User: The target is a PilZ domain-containing protein from Alphaproteobacteria.

Target sequence: MFANRRQSERRACRNVAKIQMGTGSLPRDCMITDISSGGVKVIAEYLEIPEEFTIILSSGGPRQCRLAWRIGHEFGAQFVD

Starting minibinder: SSLLSGFSEEERARLTAVADQIIERAERMGMSVEEHFERLVEQNIIDFPFDIIMGARGSEEAREVFLELLLERARQ

A model of the two together, with the target as the first chain:
Amino acid sequence: MFANRRQSERRACRNVAKIQMGTGSLPRDCMITDISSGGVKVIAEYLEIPEEFTIILSSGGPRQCRLAWRIGHEFGAQFVD
Amino acid sequence: SSLLSGFSEEERARLTAVADQIIERAERMGMSVEEHFERLVEQNIIDFPFDIIMGARGSEEAREVFLELLLERARQ
Repeated sequence: MFANRRQSERRACRNVAKIQMGTGSLPRDCMITDISSGGVKVIAEYLEIPEEFTIILSSGGPRQCRLAWRIGHEFGAQFVD
Repeated sequence: SSLLSGFSEEERARLTAVADQIIERAERMGMSVEEHFERLVEQNIIDFPFDIIMGARGSEEAREVFLELLLERARQ
């Protein structure tokens, strides 16, 4: 029996977004490569990614995130808002 | 371990790094590793590493192997 255990569809994409890593910091450019209702995969060079941060989507506005994993310049994050 | 058979050295390192990060975060959150992993799967977040490494969206077999890796490493 094939069962889809995911609650949300994941879509590959190449959308430019902003990442804000603190209330006093300027948003930085990043690229979203996969997105679902539960989270995102992001490419962002030369950034120290904190445990919690905001991703500002070009069409969806700000989303509160928690870091789930990181490998080099790629990371996955959960939406927590 | 044979769990990672068929992956390159780089792929093994990436899978292990993700596994260790999931374990560390589960501990910090006061959750079991299995519970935290299941939440990430339900939120469609964990398949991202498999998709990157294997060039496809995650599969049931890849998920099961990764869960076994998580549980093996968490017991150490």

Model: Every structure and binding outcome here is a computer model's assessment of the interface, not a measurement.

User: Would you keep the F48D mutant or drop it?

Model: Drop it; predicted binding suffers. The binder's Phe48, in helix 3, trades an aromatic ring for a small acid. Losing hydrophobic surface may be the cost, but neither design is placed reliably enough to read its contacts.

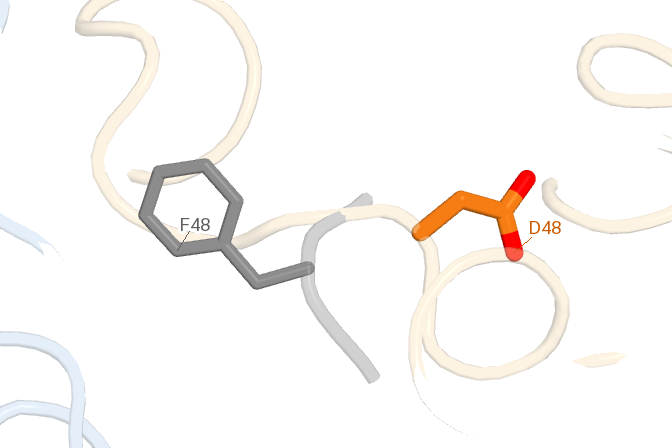
F48D, with the old binder overlaid on the new pose, the old side chain gray and the new orange; target residues, otherwise blue, are too distant to draw. These views use one predicted model apiece and draw its polar contacts as dashes; the discussion ignores those that don't recur across predictions.

User: Is Q21E neutral as far as binding goes?

Model: No, it's predicted to be detrimental. The substitution puts a negative charge on binder helix 1 with little change in size. The docking remains uncertain, so no contact explains the loss.

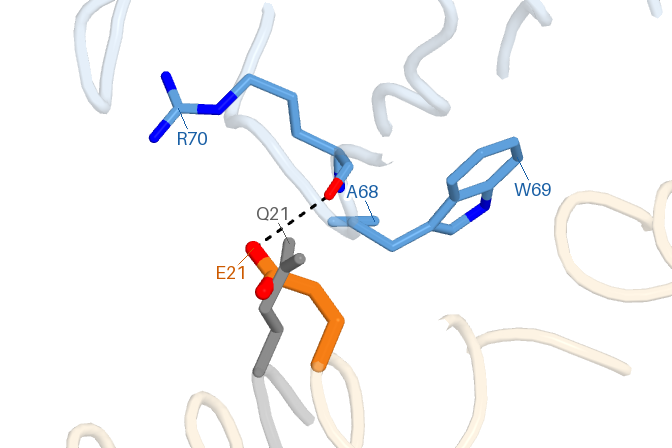
Q21E with target Ala68, Trp69 and Arg70.

User: Is V18W something I'd regret ordering?

Model: Probably; modelled binding gets worse. Tryptophan may be too bulky for this spot on binder helix 1, though without a dependable pose that is a guess.

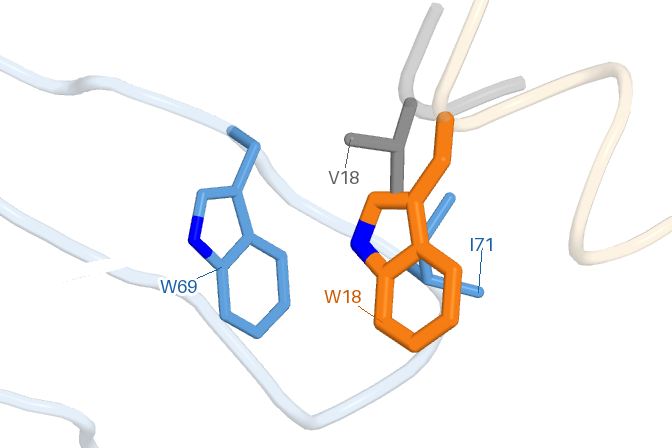
V18W with target Trp69 and Ile71.

User: Should I keep R25V or drop it?

Model: Drop it; binding is expected to suffer. A long, positive side chain in binder helix 1 becomes short and nonpolar. Neither complex is defined well enough to show which property matters.

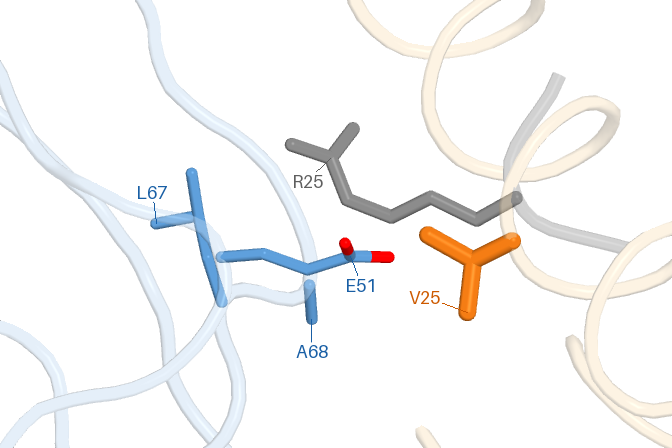
R25V with target Glu51, Leu67 and Ala68.

User: Is G58L a neutral substitution?

Model: Yes, predicted binding is about the same. A flexible glycine in a binder loop gives way to a sizeable hydrophobic residue, and the binder's placement stays unresolved.

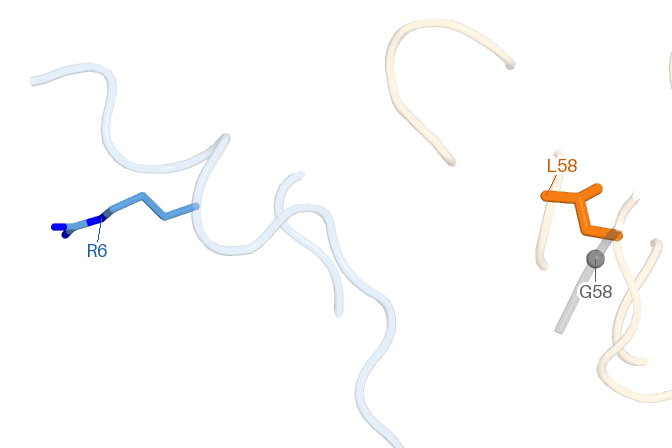
G58L with target Arg6.

User: Would I regret ordering Q43K?

Model: Probably; computed binding weakens. A neutral amide in binder helix 2 becomes a positive amine, but the pose is too uncertain to supply a cause.

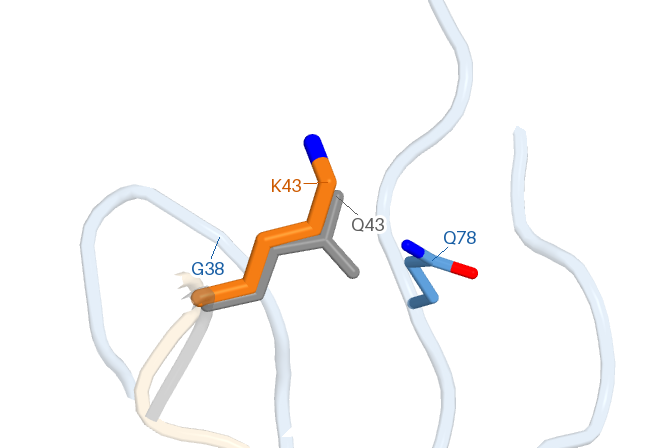
Q43K with target Gly38 and Gln78.

User: Keep or drop G58A?

Model: Either way; predicted binding hardly shifts, and the docking is still unsettled. With leucine and alanine both tolerated, this binder loop position seems indifferent to size. The starting design remains the running best.

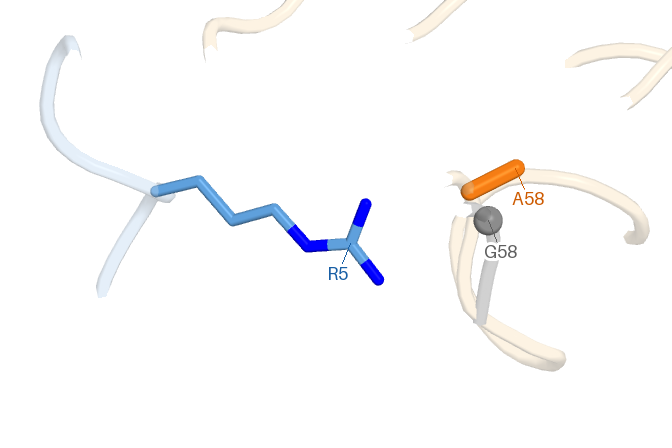
G58A with target Arg5, the old binder overlaid on the new pose.

User: Is M29R neutral for binding?

Model: No, it's predicted to be beneficial, and it becomes the running best. With Met29 in helix 1, the binder has no trustworthy placement. Its new Arg29 forms a salt bridge with target Glu51 and hydrogen bonds to the target's Gln78 and Leu67 backbone. It also lies against target Arg66, a like charge, but the favorable polar contacts apparently outweigh that repulsion.

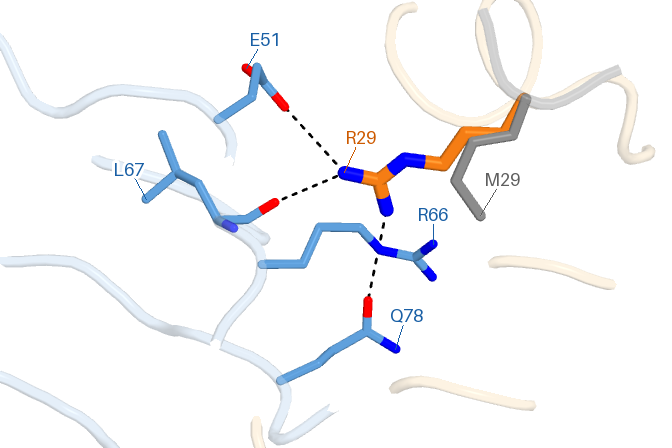
M29R with target Glu51, Arg66, Leu67 and Gln78.

User: Would I regret adding P49A to that?

Model: No, it greatly improves predicted binding, making M29R+P49A the running best. In binder helix 3, Pro49 has no consistent target contact, whereas Ala49 rests on target Trp69. Binder Ile45 now meets that tryptophan too, binder Phe48 reaches target Arg10, and the binder's Val41 backbone hydrogen bonds to target Gln7. Binder Asp47 loses its salt bridge with target Arg10 but escapes the like charge of target Asp34. Alanine suits a helix better than proline, which may let this segment settle against the tryptophan.

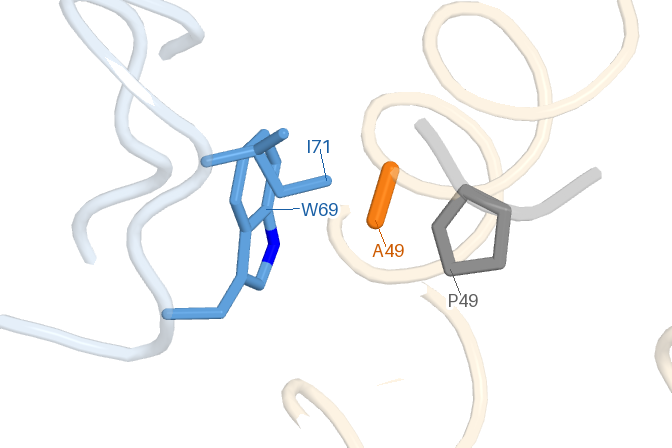
P49A with target Trp69 and Ile71.

User: Would you keep the I46Y mutant?

Model: Drop it; predicted binding suffers badly. Ile46, in binder helix 3, only grazes target Trp69, and tyrosine finds no lasting partner. Binder Arg25 loses its hydrogen bond to the target's Ala68 backbone, and binder Val41 leaves target Gln7. The damage looks indirect, perhaps from the larger ring disturbing the binder's own packing.

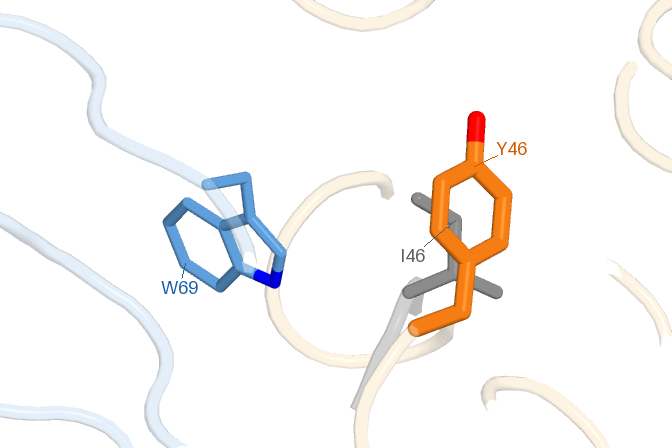
I46Y with target Trp69.

User: Is N44F a neutral change?

Model: No, it's strongly beneficial in the predictions, and the running best becomes M29R+P49A+N44F. Asn44, in a binder loop, touches target Ser8 and Arg10 and hydrogen bonds to that serine's backbone. Phe44 instead nestles among target Arg6, Glu9, Arg10 and Ser36. The carbon stretches of long charged side chains can cradle a ring, which may explain why this polar patch favors one.

The binder's Val41 backbone also switches from target Gln7 to Arg6, and its Glu42 loses a backbone hydrogen bond to target Ser8. Binder Asp47 gains a salt bridge with target Arg6, and binder Val18 meets target Trp69.

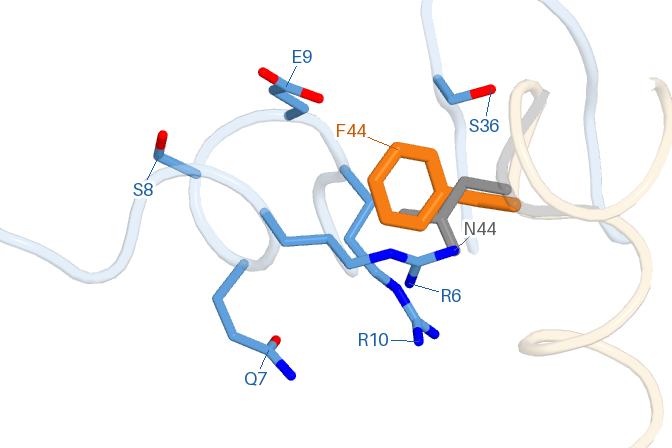
N44F with target Arg6, Gln7, Ser8, Glu9, Arg10 and Ser36.

User: Is L40I an order I'd regret?

Model: Probably; modelled binding gets much worse. Leucine and isoleucine at this site in binder helix 2 both touch target Gln78, and binder Ile45 even gains contact with target Gly76, so the contacts don't explain it. Isoleucine branches closer to the backbone and may fit the helix less well.

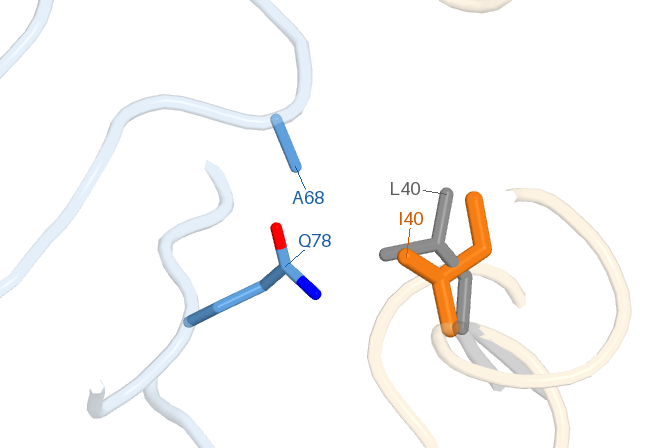
L40I with target Ala68 and Gln78.

User: Do I keep A49P or drop it?

Model: Drop it; expected binding falls sharply. Restoring proline to binder helix 3 removes this position's contact with target Trp69. Binder Arg25 and Val41 lose hydrogen bonds to target Ala68 and Arg6 respectively, and binder Arg28 no longer leans on target Glu51. Both directions of the swap thus favor alanine.

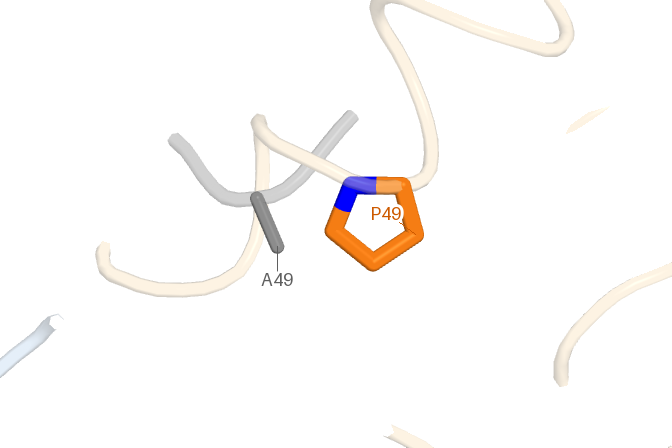
A49P, the old binder overlaid on the new pose, with no target residue near enough to draw.

User: Is F44L neutral, binding-wise?

Model: No, it's computed to be detrimental. Leucine in the binder loop retains contact with target Glu9, Arg10 and Ser36 but misses target Arg6, which also loses its hydrogen bond to the binder's Val41 backbone. Hydrophobicity alone seems insufficient; the ring's reach and flat face probably help.

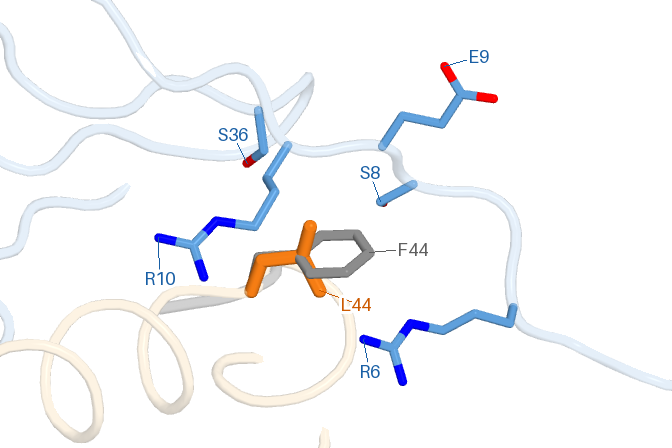
F44L with target Arg6, Ser8, Glu9, Arg10 and Ser36.

User: Would I regret ordering the I45S mutant?

Model: Probably; predicted binding is far worse. Ile45, in binder helix 3, sits against target Gly39, Trp69 and Gln78, and its backbone hydrogen bonds to that tryptophan. Serine merely brushes target Ser8, and the binder shifts. Its Phe44 leaves target Arg6 and picks up target Gly39 and Ala77, its Gln21 meets target Arg70, and its Arg25 and Val41 lose hydrogen bonds. This suggests isoleucine is a hydrophobic anchor that a small polar residue cannot replace.

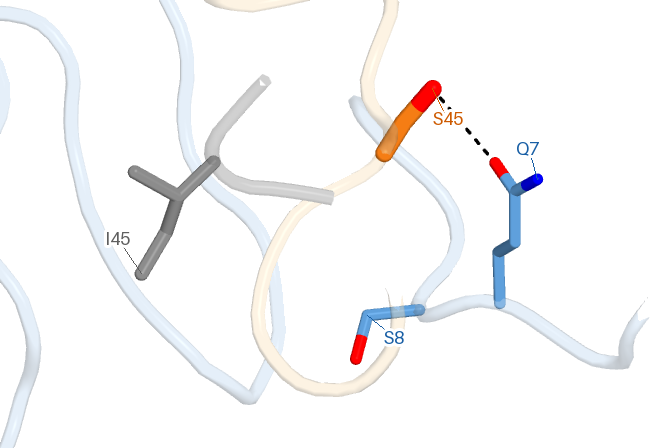
I45S with target Gln7 and Ser8, the old binder overlaid on the new pose.

User: Would you keep R25K or drop it?

Model: Either way; computed binding barely moves, so the running best retains arginine. Lysine in binder helix 1 preserves the salt bridge with target Glu51 and the contacts with target Leu67 and Ala68. It lacks arginine's hydrogen bonds to their backbones, and binder Phe48 loses contact with target Trp69. Since valine fares worse in the starting design, length and positive charge seem the important features.

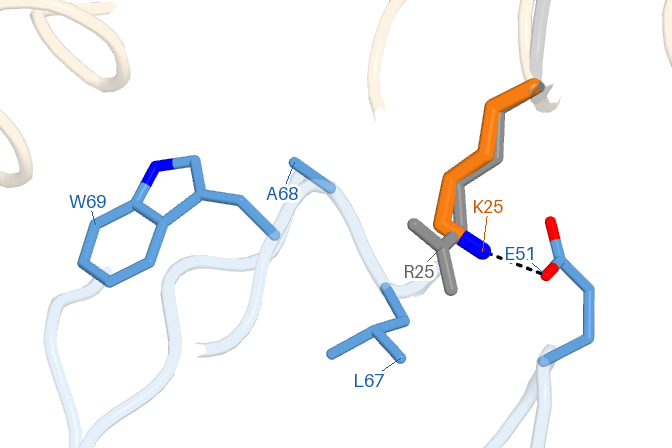
R25K with target Glu51, Leu67, Ala68 and Trp69.

User: Is L40P a neutral substitution?

Model: No, it's predicted to be severely detrimental. Binder Leu40 rests against target Gln78, whereas the mutant cannot be reliably placed at all. Proline lacks the backbone hydrogen that a helix relies on, so it probably disrupts helix 2.

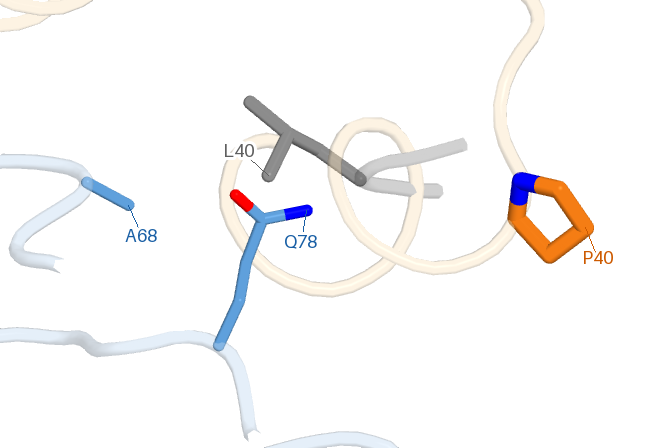
L40P with target Ala68 and Gln78, the mutant overlaid on the earlier design's pose.

User: Which design is best overall?

Model: M29R+P49A+N44F, which has a confidently modelled interface and far better predicted binding than the start.

Final sequence: SSLLSGFSEEERARLTAVADQIIERAERRGMSVEEHFERLVEQFIIDFAFDIIMGARGSEEAREVFLELLLERARQ

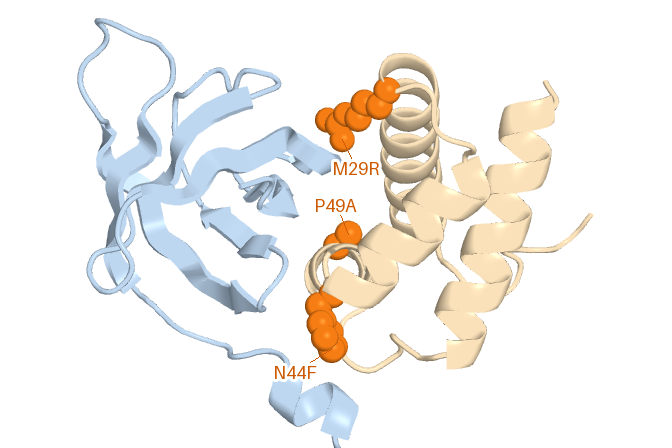
The final complex, target pale blue and binder pale orange, with the side chains changed by M29R+P49A+N44F as orange spheres.

User: What does this target want from a binder?

Model: The predictions favor hydrophobic cover over target Trp69 and Ile71. Binder Ile45 appears to anchor it, with a small alanine at 49 and with Val18, Phe48, Ile52 and Ile53 alongside, the last two supported only by modelled contacts. At binder position 44, phenylalanine is favored over asparagine or leucine for lying against target Arg6, Glu9 and Arg10, while binder Asp47 and Asp51 form salt bridges with those arginines. Around target Glu51, the preference is for long, positive binder side chains: arginine at 29, and arginine or lysine at 25.

In the binder, the predictions argue against proline at 40 or 49, isoleucine in place of Leu40, serine at 45 and tyrosine at 46. F48D, Q21E, V18W, R25V and Q43K are also disfavored, though that evidence comes only from the starting design, whose pose is uncertain.